The target is an MmcQ/YjbR family DNA-binding protein from Bacteroidota.

Target sequence: MWKKPPFGPDTLVFKIGGKIFLLVGLDQIDELRFNVKCNPERAIELREKYEHTVLPGYHMNKKHWNTIIANRELDDKKLEELILHSYSLIMESLPTKIKQEIKGGS

Starting nanobody, numbered sequentially along the chain: QVQLVESGGGLVQPGGSLRLSCAASGFTFFILAMYWVRQAPGKGPEWLSHMNIIGSNAKYTDSVKGRFTISRDNAKNTLYLQMNSLKPDDTAVYYCVALALGGGIRWYWGQGTQVTVSS

Predicted structure:
């Protein structure tokens, strides 16, 4: 049984309101990696605490984005928290009209 | 505890249609994307389509565009593949695959369902 689909995009791009909040690299050498937006002060704290797992964002603004190596010491609850934090930051950054359409979608 | 169970396969004549289902259960964590992959006799596995669960955008390999449609019922946590205009070359075992959390980010595979397109 294959661990990875044999073909398909080598990066999954997740958007809300037209803006990226999560990128998942599927062509990484050994371990799956993903990019998430993060509060800048928290991003630095995470990189210091998890020096080999939380890295400056690859191909993204390094002040606001981290690259996470998913199959190391961070547990599923923490990984989920990082993804949801990014979602919230991007949601808050959207024009008010777009936010209302997403939240109030009848 | 994640389980993916495919159903809806069978024998169909060329030009016919089938709808595959994949029921996902046991989730206590995020599913990021779900995929359909097939393996025909004597061939390597082939990616057909996937859908990001957040954002709900779908992509297809060229050989099935316009004939197959991936969709999801969020309330039932079920992925579908509507297959139209089936050809003998579509004969394969069809697998549902999920990319999800679970001790990191992992691939989860169903057991597959057989589709046979033959006169």

Every structure and outcome described here is a computed prediction, not a measurement.

What happens when L32G removes the side chain from the nanobody's Leu32, a CDR1 residue resting on the target's Phe14? The mutant is a poorer predicted binder than the starting design, which remains the template for further mutations. No reliable pose emerges, so there are no new contacts to inspect. Glycine probably gives up useful nonpolar packing and may also loosen the loop.

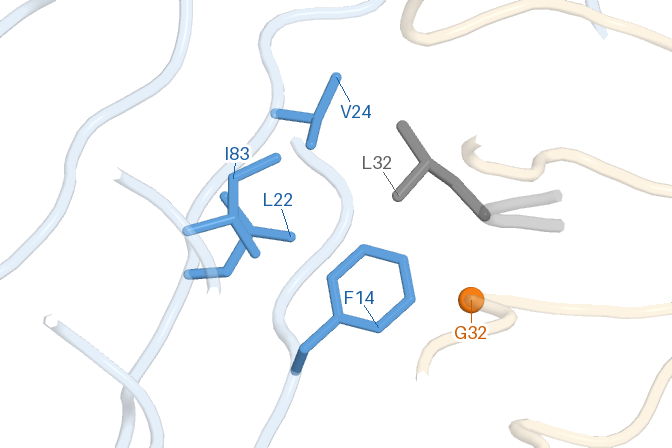
L32G near the target's Phe14, Leu22, Val24 and Ile83, with the old side chain gray, the new one orange and target residues blue. Only one of the repeated predictions is pictured each time, with dashes for its possible hydrogen bonds; some don't hold up in repeat predictions, and the text doesn't count them.

What about F30L and N52Q together? In CDR1, Phe30 lies against Glu80 and Leu84 of a target helix, while in CDR2, Asn52 touches the target's Phe14 and hydrogen-bonds to the backbone of Val13. The pair gives a better predicted binder and becomes the template. Gln52 keeps the asparagine's contacts. Leu30 adds packing on Ile83 and a backbone hydrogen bond to Glu80, and the neighboring Phe29 settles onto the target's Asp76, Lys77 and Glu80. CDR1 seems to fit the helix more closely, though this mutant alone cannot divide the credit.

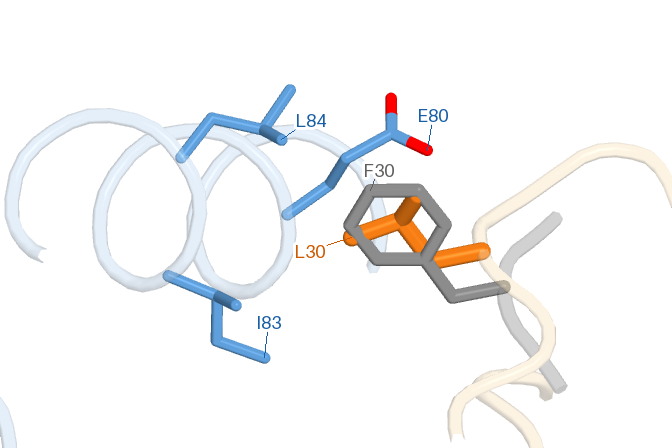
F30L beside the target's Glu80, Ile83 and Leu84.

How does CDR3 respond to L101Y with G103L? Leu101 sits on the target's Leu79, Glu80 and Ile83, and the backbone of Gly103 hydrogen-bonds to Asp76. This mutant is a far poorer predicted binder. Tyr101 lies on Asp76 and Leu79 instead, Leu103 finds no stable partner, and the binder's Leu30 loses hold of Glu80. The added bulk may push both loops out of position, but either mutation could be responsible.

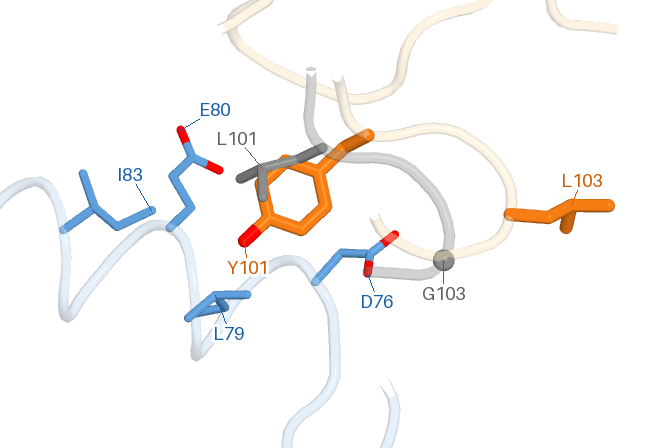
L101Y and G103L with the target's Asp76, Leu79, Glu80 and Ile83.

Can merely moving a methyl group matter, as in I105L? The CDR3 residue Ile105 packs against the target's Leu32 and Phe34. The result is a better predicted binder, and the template now carries Leu105. It keeps the contact with the target's Leu32, leaves Phe34 and makes a backbone hydrogen bond to Asn71. Isoleucine makes that bond in the starting design too, so the advantage may lie in shape: leucine branches farther from the backbone and could sit more easily in this loop.

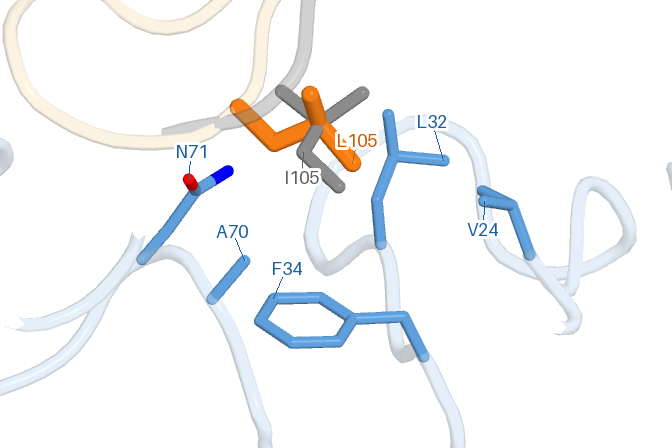
I105L among the target's Val24, Leu32, Phe34, Ala70 and Asn71.

What if L30F restores the original phenylalanine? In this template, Leu30 touches the target's Glu80 and Ile83, with its backbone bonded to Glu80. The reversal makes a poorer predicted binder. Phe30 extends to Leu84, but the hydrogen bond disappears and the binder's Phe29 comes away from Asp76, Lys77 and Glu80. The ring probably keeps CDR1 from seating on the helix, which suggests that leucine contributed to the earlier double mutant's gain.

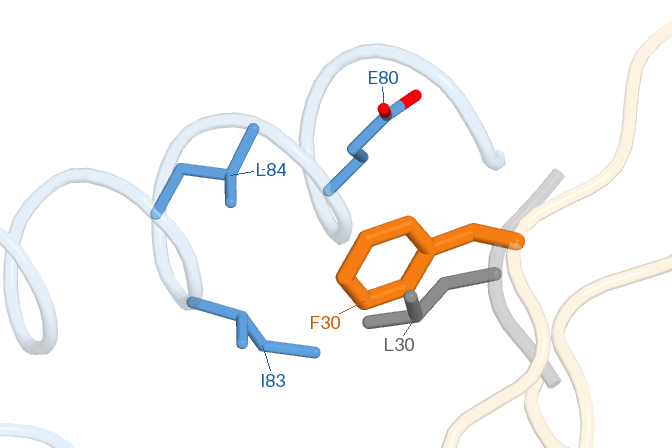
L30F against the target's Glu80, Ile83 and Leu84.

How does the same kind of exchange play out next door, where F29L replaces the ring covering the target's Asp76, Lys77 and Glu80? A poorer predicted binder results. Leu29 still meets Asp76 and Glu80 but misses Lys77. Charged side chains have nonpolar stems, and a broad ring likely covers them better than leucine can.

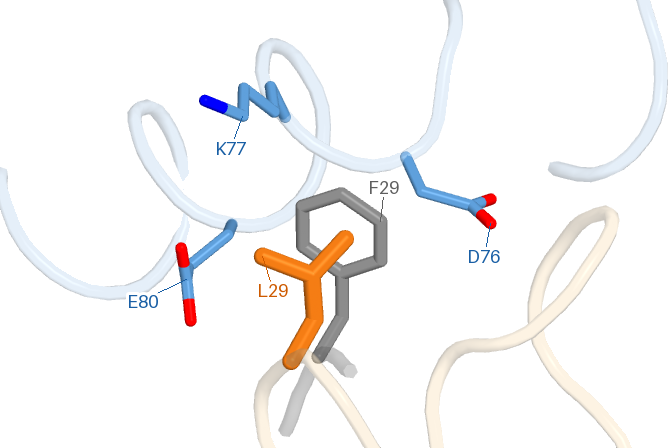
F29L beside the target's Asp76, Lys77 and Glu80.

What does L30A do, trimming to a methyl the side chain that contacts the target's Glu80 and Ile83? It yields a poorer predicted binder. Ala30 preserves the backbone hydrogen bond to Glu80 but none of the packing. Taken with the phenylalanine result, this points to a site that needs filling by a side chain of moderate size.

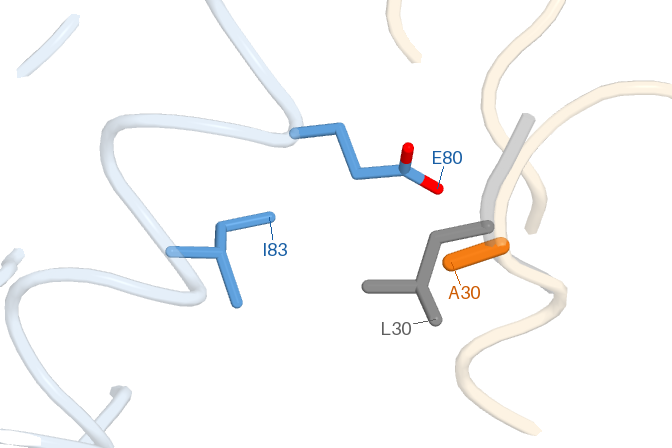
L30A near the target's Glu80 and Ile83.

And if L105V shortens Leu105, which touches the target's Leu32 and bonds through its backbone to Asn71? Now the mutant is a far poorer predicted binder. Val105 retains the packing contact but loses the hydrogen bond, and the framework residue Trp47 slips off the target's Pro5 and Pro6. Valine branches next to the backbone like isoleucine and is also shorter, so it may both constrain the loop and underfill the site.

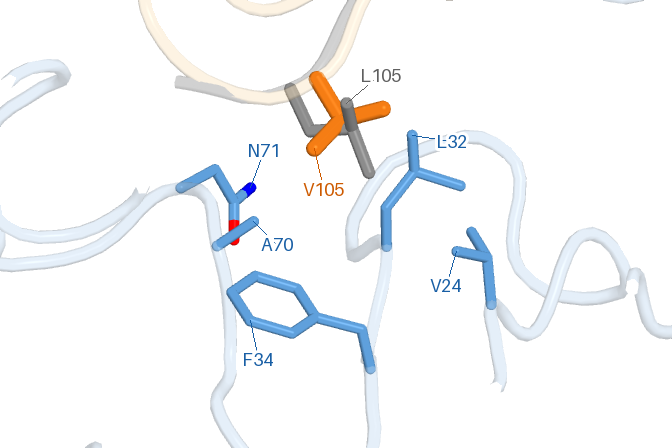
L105V with the target's Val24, Leu32, Phe34, Ala70 and Asn71.

What comes of combining L99R and G102L in CDR3? Leu99 only brushes the target's Leu12, Val24, Leu26 and Leu32, and Gly102 just grazes Asp76. Together they produce a far poorer predicted binder, for which no dependable pose is found. Burying arginine's charge among those nonpolar residues is a plausible cause, although its effect cannot be separated from that of Leu102.

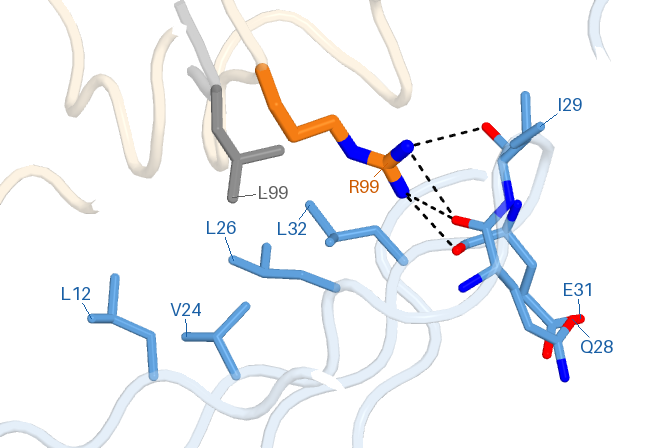
L99R near the target's Leu12, Val24, Leu26 and Leu32.

Suppose instead that L99F alone puts a ring where Leu99 skims that nonpolar patch: what then? As a predicted binder the mutant is about equal to the template, which keeps its leucine. Phe99 does pack against the target's Leu12, Val24 and Leu32, but the binder's Leu105 shifts from that Leu32 to Phe34. The CDR3 side chains may simply be trading places on the same surface.

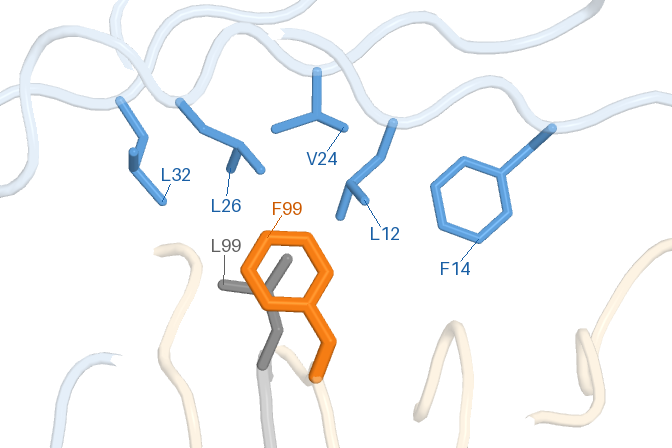
L99F among the target's Leu12, Phe14, Val24, Leu26 and Leu32.

What is the effect of Q52E, which gives a negative charge to the residue that touches the target's Phe14 and hydrogen-bonds to the Val13 backbone? The mutant is neither a better nor a poorer predicted binder, and Gln52 stays. Glu52 holds on to Phe14 but loses the bond, as expected if glutamine's amide was the donor. That bond appears to contribute little overall.

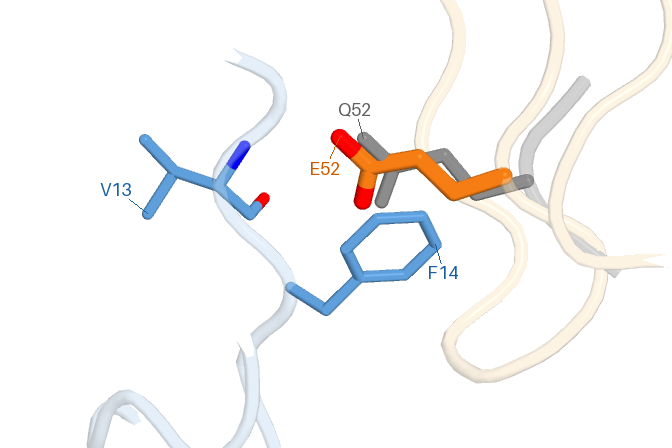
Q52E beside the target's Val13 and Phe14.

How about G102Y, placing a large ring where Gly102 scarcely meets the target's Asp76? This is an essentially unchanged predicted binder, so the template retains glycine. Tyr102 has no more than the same faint contact, and probably points into solvent. Such tolerance of bulk casts more suspicion on arginine in the L99R and G102L mutant.

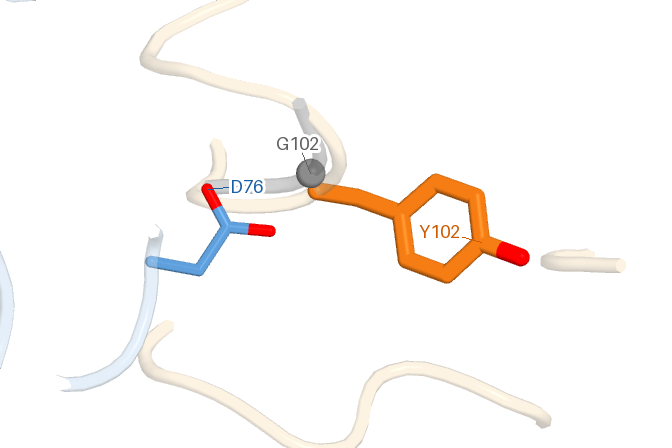
G102Y near the target's Asp76.

What follows from pairing L32Y with G102A? The binder's Leu32 now packs against the target's Phe14 and Leu22, while Gly102 lightly touches Asp76. The combination is a far poorer predicted binder. Tyr32 makes only glancing contact with Phe14, and Ala102 has no lasting contact. CDR1 shifts as well, with Phe29 leaving the target's Asp76 and Lys77 and Leu30 losing its bond to Glu80. Since position 102 accepts tyrosine, an oversized Tyr32 is the likelier cause, though it is not tested alone.

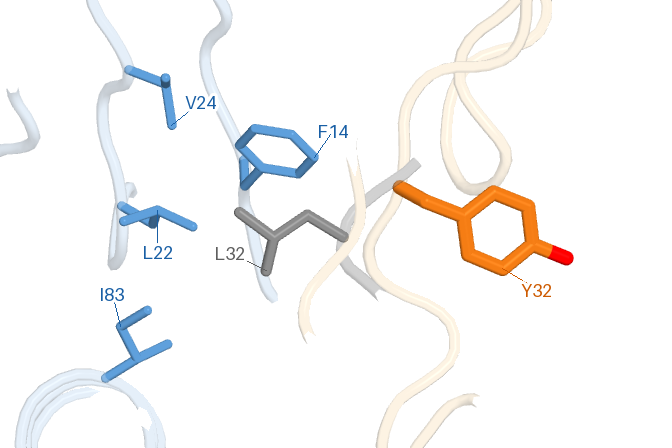
L32Y with the target's Phe14, Leu22, Val24 and Ile83.

What happens when W107F reduces the ring system of Trp107, a CDR3 residue lying on the target's Pro5 and Leu26? We get a better predicted binder, which takes over as the template. Phe107 keeps Leu26 and exchanges Pro5 for Phe7 and Ile29, while the framework's Pro45 gains the target's Pro6 and Trp47 gains Gly8 and Pro9. The smaller ring seems to let the target's N-terminal loop settle against the nanobody.

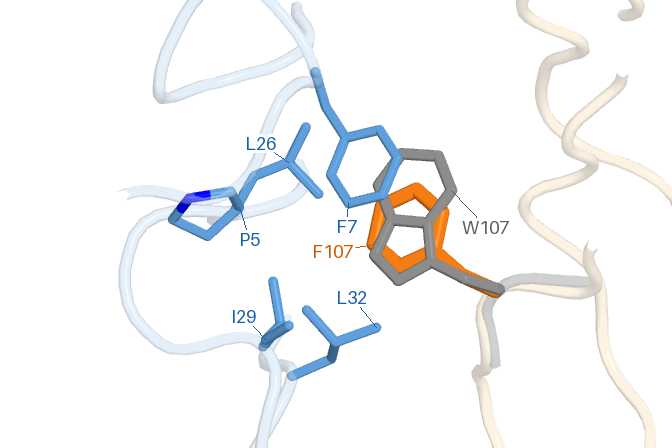
W107F among the target's Pro5, Phe7, Leu26, Ile29 and Leu32.

How does L30A fare on this template, where Leu30 reaches the target's Leu84 as well as Glu80 and Ile83? Once again it is a poorer predicted binder. Alanine keeps only the backbone bond to Glu80, reinforcing the inference that the side chain's packing matters in its own right.

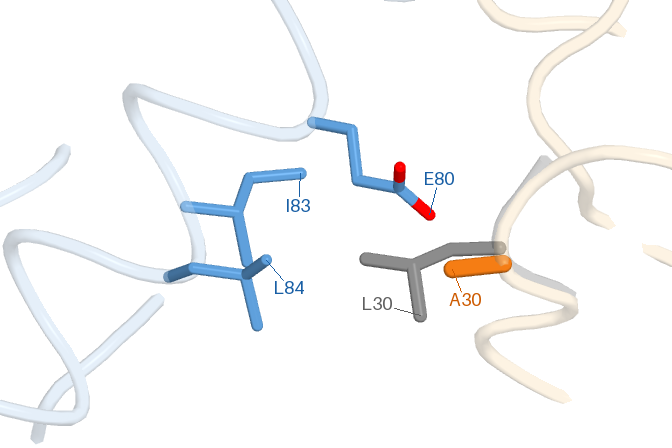
L30A beside the target's Glu80, Ile83 and Leu84.

What if F107L shrinks position 107 further, replacing the ring that contacts the target's Phe7, Leu26 and Ile29? That leaves a far poorer predicted binder. Leu107 reaches only Ile29, the binder's Tyr35 loses Phe7, and Trp47 loses Gly8 and Pro9. Phenylalanine appears to have the size and flat face to support the N-terminal loop, where tryptophan may crowd it and leucine falls short.

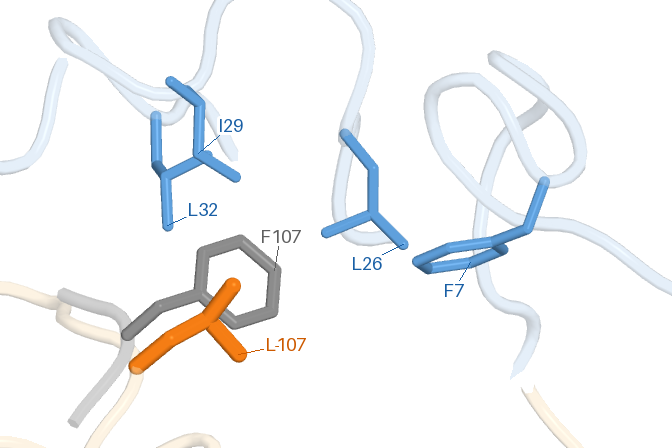
F107L with the target's Phe7, Leu26, Ile29 and Leu32.

And what of Y35R, which swaps the CDR1 ring resting on the target's Phe7 for a long, charged side chain? The outcome is a far poorer predicted binder. Arg35 only skims the target's Pro6, Phe7 and Leu12, and the binder's Val97 and Trp109 also lose Phe7. A charge probably disrupts the nonpolar cluster around that target ring.

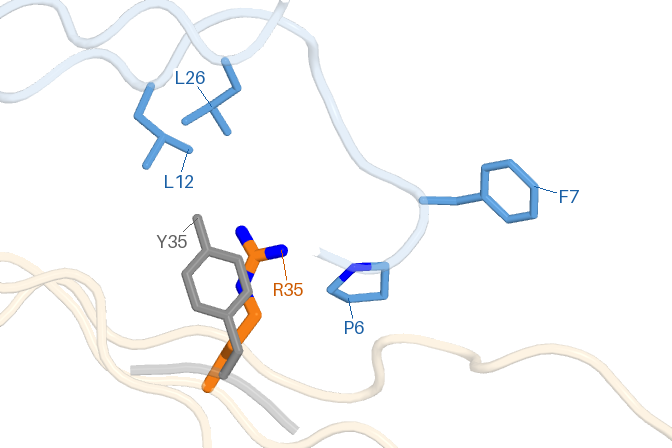
Y35R near the target's Pro6, Phe7, Leu12 and Leu26.

The best design overall carries F30L, N52Q, I105L and W107F. It is a far better predicted binder than the starting nanobody, and its interface is modelled with confidence.

Its sequence is: QVQLVESGGGLVQPGGSLRLSCAASGFTFLILAMYWVRQAPGKGPEWLSHMQIIGSNAKYTDSVKGRFTISRDNAKNTLYLQMNSLKPDDTAVYYCVALALGGGLRFYWGQGTQVTVSS

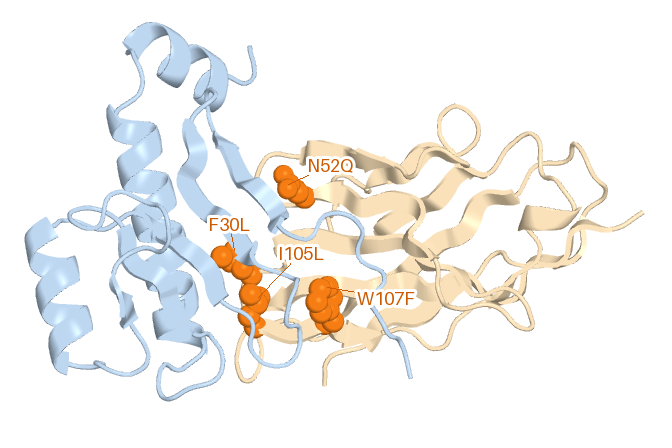
The whole final complex, with the target pale blue, the binder pale orange and side chains that differ from the start as orange spheres.

So what does this target want from a binder? The predictions favor nonpolar side chains of closely matched size. Along the target helix from Asp76 to Leu84, they favor phenylalanine at binder position 29 and leucine at 30, alongside Leu101 and backbone hydrogen bonds from Gly103 and Gly104 to Asp76. The target's Phe14 and Leu22 suit leucine at binder position 32, and the target's Leu32 suits leucine at 105. Around the target's Phe7, the preference is for aromatic rings, Tyr35 and Phe107, while the binder's Val37, Pro45, Trp47, Val97 and Trp109 also line the N-terminal loop.

There is some freedom elsewhere, since Glu52, Phe99 and Tyr102 each make little predicted difference. The predictions argue against arginine at 35 and probably at 99, glycine and probably tyrosine at 32, and added bulk at 101 and 103 together. They also disfavor leucine at 29, isoleucine or valine at 105, and the larger and smaller residues tried at 30 and 107.